User: What surface does this minibinder cover on its target, the bacterial transcription elongation factor GreAB?

Model: It covers a patch of strands, loops and short helices, where isoleucines, prolines and aromatic side chains lie among charged residues. The structures and outcomes here all reflect a computed view of the interface, and none is a laboratory measurement.

User: The target sequence is: MSTMTSNRTIYITKADMTRLRSLIESMKSSREDLKTLRAELDQAQVVTAEELPEDVISMNSKASLRDLETDELMVYTLVFPAKANIDEGMISVLAPIGTAMLGRKVGDEFAWQIPAGTVRLKVENVLYQPEAAGHFNL

The starting binder is: QESEEIKKQQIEALKRQIELLMKKESEEDFKRLAKKIFLILESELIKEFLKQLEKALKKGNFKYIKRYVKEVAEQLQ

The predicted pose of the binder on its target:
């Protein structure tokens, strides 16, 4: 219901897929908050770090997103839950915006309903991607 | 430092965001910031967000915030 519906295939590195699957498996919850992420991973195109396009949001990437309704620019770093810090813009992959960001590329637009309202965002830039920077062990 | 310490840090950051929310003078600005907070919270922290927001409502007369909290709580059911 609140999840973006898209035919678009996302790119995820093999390393990120392994860690994301491990994260989901380590959680005892079968709650709906994991269904969206699990579905995205099941449909993802798995690539090596070298094959990952540099404009794709991978784990630990920093990206700018444009709110298409307010024209506000938001800058977030996509992280695993242990590193989450909302004051510093470090957003858990388990948060709604984190799940939506994962594997998207510059120019991608996505929209969904959340309890707080309607969200329409566009990926404007990937400001830091570990794979493009050669940082493979984050 | 495990998930409990990280959750404590997130709750303290949430309290600071709620303080900013309560300073918004227009309903539009309040809704904009509230949407951003909701987007970045893991689902397990949403109940804490609503709890802290209700606590803050007791300190002021914020009719549209009361309605907002009720609407979000209904959508979570």
């Amino acid at each position: 219901m609140s999840t973006m519906t898209s035919n678009r295939t996302i790119y995820i590195t093999k390393a990120d897929m392994t860690r994301l699957r491990s994260l989901i498996e380590s959680m005892k919850s079968s709650r709906e908050d994991l269904k969206t992420l699990r579905a995205e991973l099941d449909q993802a195109q798995v690539v090596t770090a070298e094959e990952l396009p540099e404009d794709v949001i991978s784990m630990n990437s920093k990206a700018s997103l444009r709110d298409l309704e307010t024209d506000e620019l938001m800058v977030y770093t996509l992280v695993f839950p242990a590193k989450a810090n909302i004051d510093e813009g470090m957003i858990s992959v388990l948060a709604p915006i984190g799940t939506a960001m994962l594997g998207r590329k510059v120019g991608d637009e996505f929209a969904w309903q959340i309890p707080a309202g309607t969200v329409r965002l566009k990926v404007e830039n990937v400001l830091y991607q570990p794979e493009a920077a050669g940082h493979f062990n984050l | 430092q495990e998930s409990e310490e990280i959750k404590k840090q997130q709750i303290e950051a949430l309290k600071r965001q709620i303080e900013l929310l309560m300073k918004k003078e227009s309903e539009e600005d309040f809704k904009r910031l509230a949407k951003k907070i909701f987007l970045i919270l893991e689902s397990e922290l949403i109940k804490e967000f609503l709890k802290q927001l209700e606590k803050a409502l007791k300190k002021g007369n914020f009719k549209y915030i009361k309605r907002y909290v009720k609407e979000v709580a209904e959508q979570l059911q």

Call the best design so far the template. Does swapping binder E42W push predicted affinity up or down?

Model: Down, in the prediction. E42, in the loop after the binder's second helix, hydrogen-bonds to target S92 and rests against L94. With tryptophan, the candidate has no reliable placement on the target. The ring may be too bulky, but the new contacts are unknown.

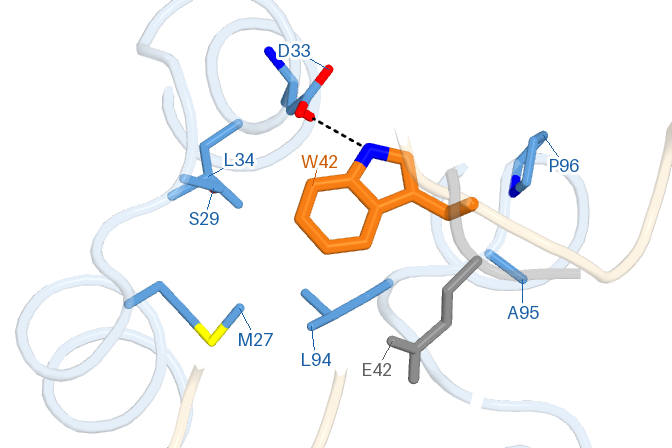
Binder E42W near target L94, A95 and P96, with the old side chain gray, the new one orange and target residues blue. These views use one predicted model apiece and draw its polar contacts as dashes; the discussion ignores those that don't recur across predictions.

User: Classify the predicted effect of I6A: enhancing, neutral or detrimental?

Model: Enhancing, by the prediction. This first-helix position meets target A82 as either isoleucine or alanine. A small side chain may sit more easily there, though the unchanged contact doesn't explain the gain. I6A joins the template.

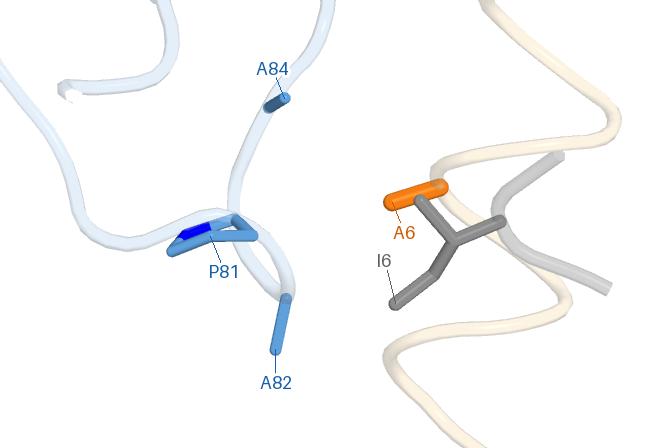
Binder I6A beside target P81, A82 and A84.

User: Compare a candidate carrying E42H and Q75F with the template. Which should bind more tightly?

Model: The template, by a wide predicted margin. E42 bonds to target S92, and Q75, in the fourth helix, leans on target P115. With both replaced by rings, the binder's position becomes uncertain, and neither swap can be blamed separately.

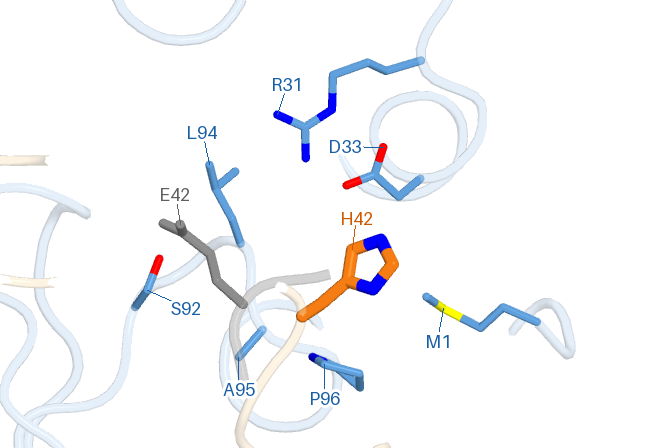
Binder E42H near target S92, L94 and A95, with the candidate laid onto the template's pose.

User: What's your view of L41Q with E42S: up or down?

Model: Predicted affinity goes down. In the binder's loop, Q41 grazes target I86, A95 and P96 just as leucine does. S42 touches L94 and A95 but loses the hydrogen bond to S92, perhaps because it is too short. Binder K35 gains a bond to the backbone of target T118, yet the pair still falls behind.

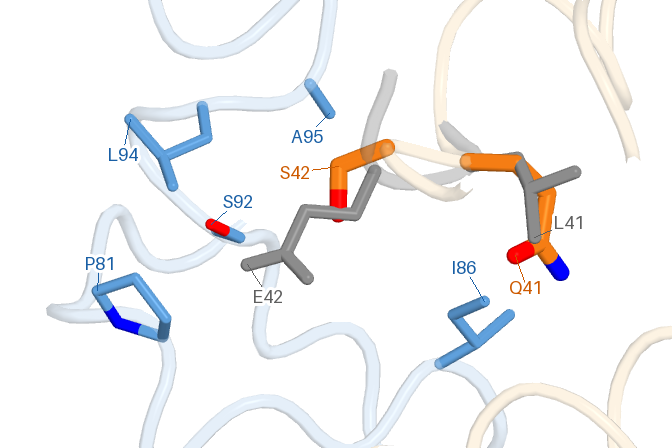
Binder L41Q and E42S among target I86, S92, L94 and A95.

User: How would you classify A13G?

Model: Neutral, as modelled. A13, in the first helix, lies against target I86, while glycine only brushes I86 and D87. Binder Q10 picks up target A84, which may offset the missing methyl group. The template keeps alanine.

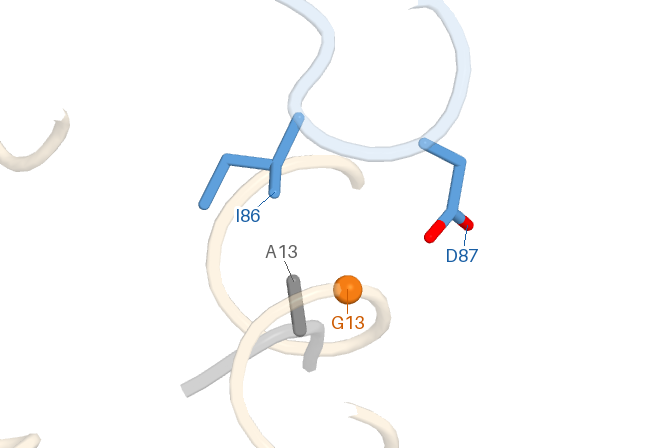
Binder A13G next to target I86 and D87.

User: Which should bind more tightly, the L41E candidate or the template?

Model: The template is predicted to. Glutamate makes firmer contact with target I86 than leucine does, but binder A6 and A13 lose their contacts with target A82 and I86. Binder K47 pairs with target D33 while approaching the like-charged R31. A charge in this nonpolar spot plausibly shifts the whole fit.

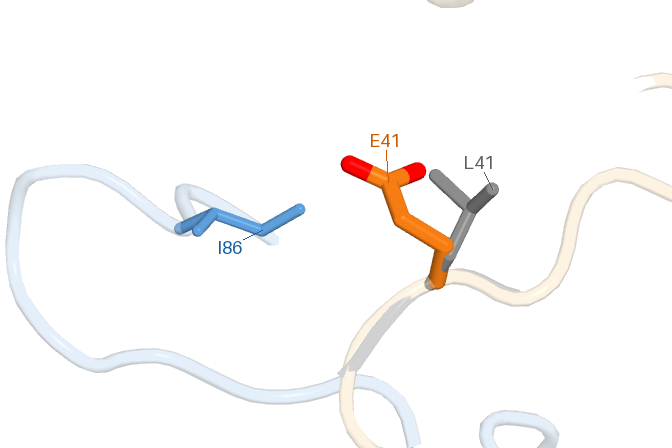
Binder L41E beside target I86.

User: Does R16F move affinity up or down?

Model: Neither direction, the prediction suggests. R16, in the first helix, forms a salt bridge with target D87, whereas phenylalanine finds no lasting partner. That bridge seems dispensable, as exposed ones often are. The template is unchanged.

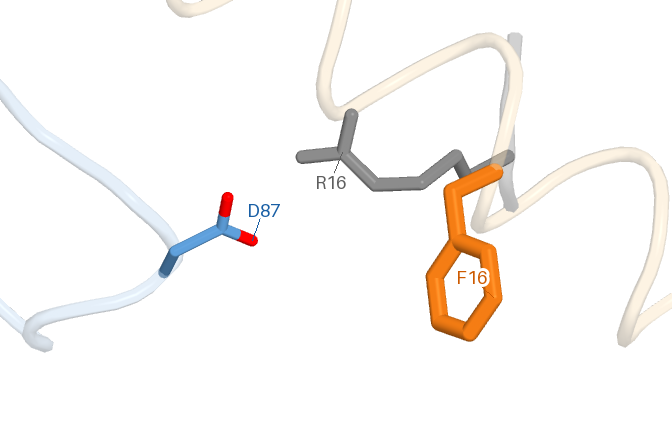
Binder R16F near target D87.

User: Is Q9R together with K31L enhancing, neutral or detrimental?

Model: The pair is predicted to be enhancing. Q9, in the first helix, hydrogen-bonds to target N85, D87 and the I86 backbone. Arginine stays against N85 but bonds to the backbone of A82 and A84, a natural role for such a good hydrogen donor. In the second helix, L31 skims target A116, where lysine has no regular contact. Binder S43 also gains a bond to target R31. Either swap could be responsible, and both enter the template.

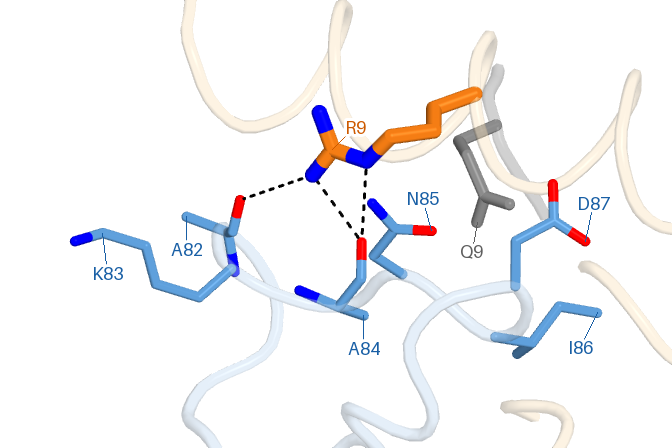
Binder Q9R along the target stretch from A82 to D87.

User: Compare E42A plus N61K with the template.

Model: The template has the tighter predicted binding. Alanine cannot hydrogen-bond to target S92 and only skirts S92, L94 and A95. Binder S43 loses its bond to target R31 too. Loop position 61 stays clear of the target either way, so E42A is the likelier cause, though this candidate doesn't isolate it.

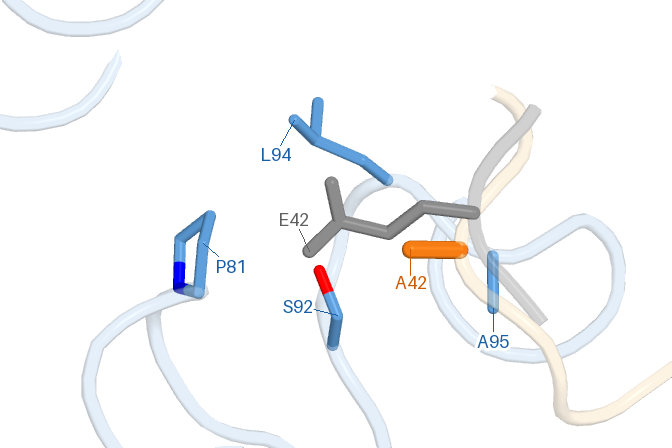
Binder E42A near target P81, S92, L94 and A95.

User: Would R9Q with K36R raise or lower affinity?

Model: Neither, as computed. Q9 resumes its bonds to target N85, I86 and D87, and R36, in the second helix, preserves lysine's salt bridge with target E72. Both positions appear to tolerate a chemically related substitute, which cautions against crediting R9 alone for the earlier gain. The template retains R9 and K36.

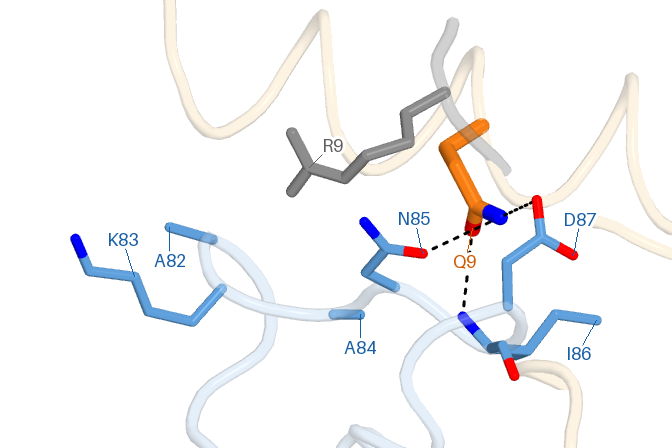
Binder R9Q beside target A82, A84, N85 and D87.

User: Which class does E2G fall into?

Model: Its predicted effect is neutral. At the tip of the first helix, glutamate and glycine both make only glancing contact with target A82, so there is probably little to lose. E2 stays.

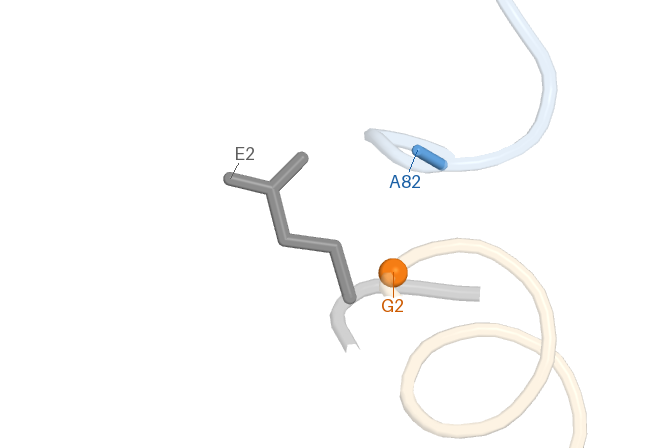
Binder E2G near target A82.

User: Which should hold the target more tightly, L39M or the template?

Model: Neither; they look equivalent in the prediction. L39, at the end of the second helix, nestles against target I97, W112 and V119, and its backbone hydrogen-bonds to that of I97. Methionine, also hydrophobic and similar in size, keeps all of this. Target P115 meanwhile trades binder V72 and Q75 for E54 and L57. Leucine remains.

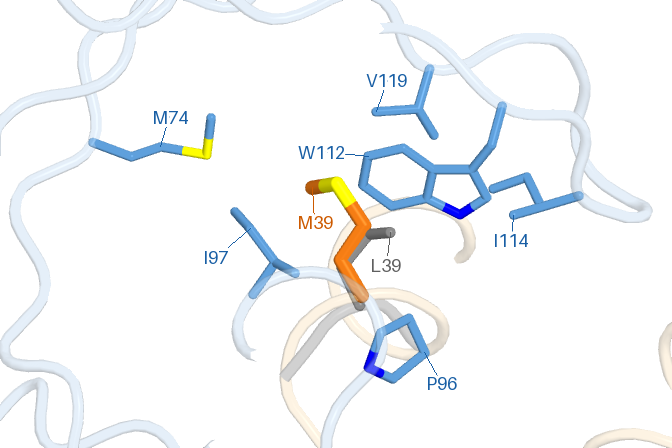
Binder L39M among target I97, W112 and V119.

User: And F38L, up or down?

Model: Up, according to the prediction. F38, in the second helix, lies against target I114 and P115, while leucine keeps only I114. Binder V72 and Q75 also leave P115, and binder E2 gains a salt bridge with target K83. The smaller side chain may let the binder settle differently, but the contacts offer no clear reason. F38L goes into the template.

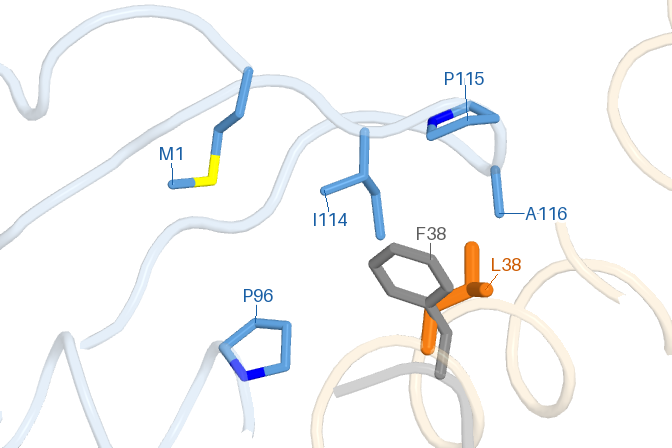
Binder F38L beside target I114, P115 and A116.

User: Classify Q10M for me.

Model: Detrimental, as modelled. Q10, in the first helix, touches target A84. Methionine keeps that contact and adds I86, so the contacts don't account for the decline. The template keeps glutamine.

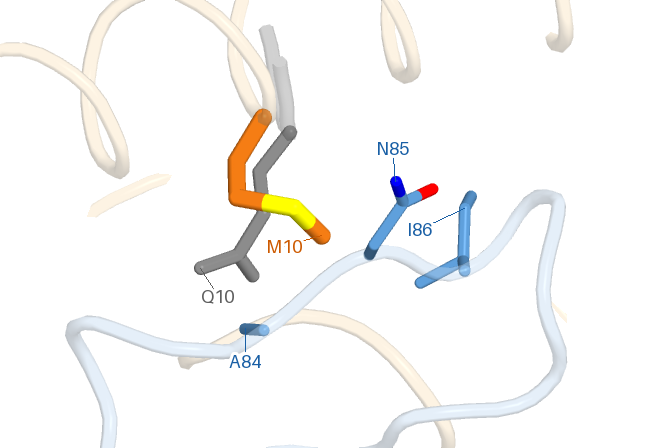
Binder Q10M near target A84, N85 and I86.

User: How does a candidate with I40L and E44D compare with the template?

Model: The template is expected to bind more tightly. I40, closing the second helix, fits against target Y76, I86 and I91, and leucine loses I86. In the third helix, D44 still touches target R31 and no longer crowds the like-charged D33. Binder R32 also leaves target T70. Isoleucine's branching may suit its hollow better, but the swaps aren't separated.

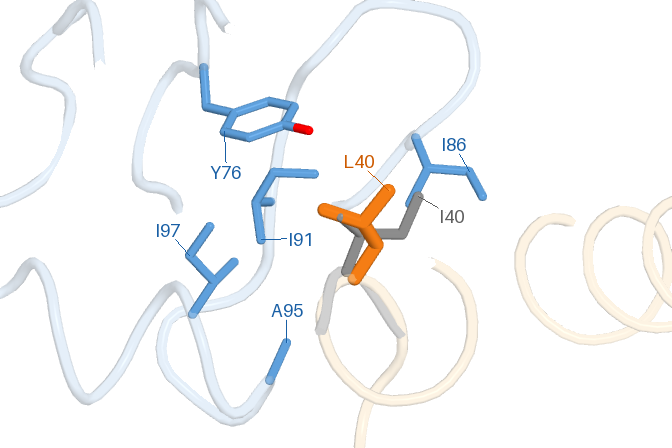
Binder I40L among target Y76, I86 and I91.

User: Which way does K47Y push affinity?

Model: Sharply down, in the prediction. Neither lysine nor tyrosine at this third-helix position keeps in touch with the target. The distant salt bridge between binder E2 and target K83 disappears, but that hardly explains so large a drop. An indirect effect on the binder's shape or placement is possible.

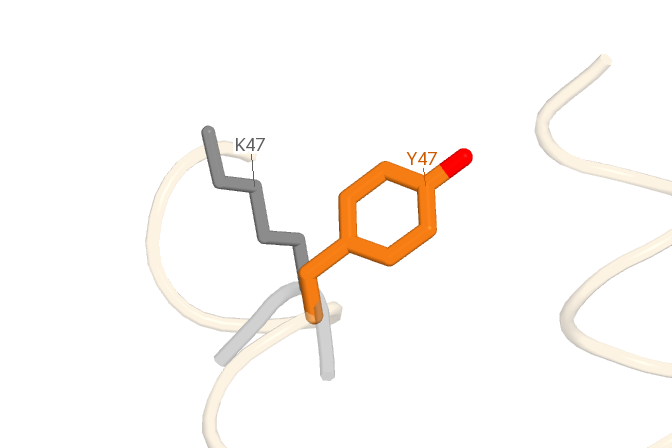
Binder K47Y, with the template laid onto the candidate's pose and no target residue near enough to draw.

User: Is E42A on its own enhancing, neutral or detrimental?

Model: Strongly detrimental, as computed. The hydrogen bond to target S92 and the contact with L94 vanish, leaving a faint touch on A95. Binder L38 also loses target I114, and E2 loses target K83. With the swap isolated, the natural inference is that glutamate's reach and hydrogen bonding help seat the binder.

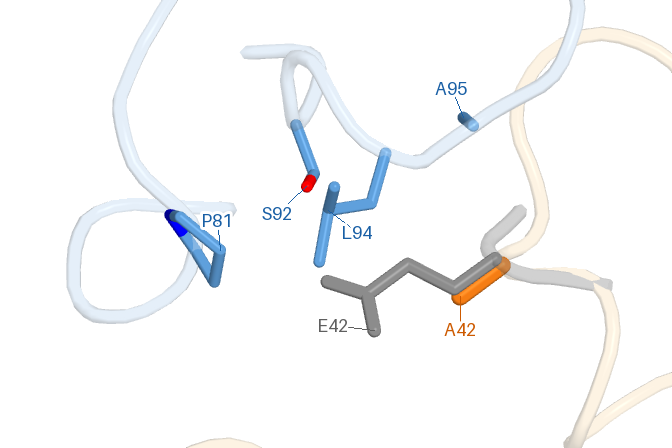
Binder E42A beside target S92, L94 and A95.

User: Compare Q10E plus L39M with the template.

Model: The template wins by a large predicted margin. E10 keeps target A84 and adds hydrogen bonds to the backbone of N85 and I86, while M39 keeps leucine's contacts and adds target M74. However, binder L38, L41 and E2 lose target I114, I86 and K83, respectively. L39M is neutral in an earlier template, so suspicion falls on E10, but the combination could also be responsible.

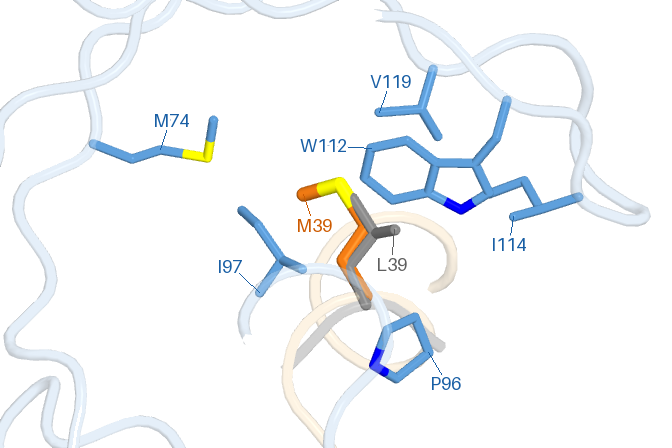
Binder L39M near target M74, I97, W112 and V119.

User: Which design is best overall, then?

Model: The template carrying I6A, Q9R, K31L and F38L. It is predicted to bind far better than the start, and its interface is modelled with confidence.

Its sequence is: QESEEAKKRQIEALKRQIELLMKKESEEDFLRLAKKILLILESELIKEFLKQLEKALKKGNFKYIKRYVKEVAEQLQ

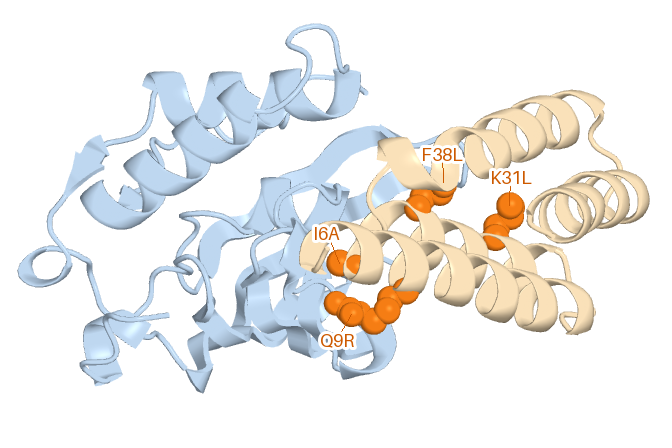
The whole final complex, with the target pale blue, the binder pale orange and side chains that differ from the start as orange spheres.

User: What does this target want from a binder?

Model: The predictions favor a hydrophobic core at the end of the second helix, with a polar anchor just beyond it. Binder position 39 takes leucine, or methionine in at least one setting, against target I97, W112 and V119. Position 40 appears best left as isoleucine against Y76, I86 and I91, and position 38 prefers leucine to phenylalanine beside I114. The anchor is binder E42, bonded to target S92: every candidate that replaces it falls behind.

Along the first helix, the predictions favor a small alanine at 6, a hydrogen-bonding arginine or glutamine at 9, and glutamine at 10, all facing the target stretch from A82 to D87. L31 accompanies a gain, though its own share is unknown. Binder K35 and K36 supply positive charge opposite target D67 and E72, while positions 2, 13 and 16 tolerate the swaps tried.

They argue against glutamate at 41, methionine at 10, Q10E paired with L39M, and tyrosine at 47. Extra contacts at a swapped position are no guarantee of better predicted binding, so judge each swap by how the whole binder sits.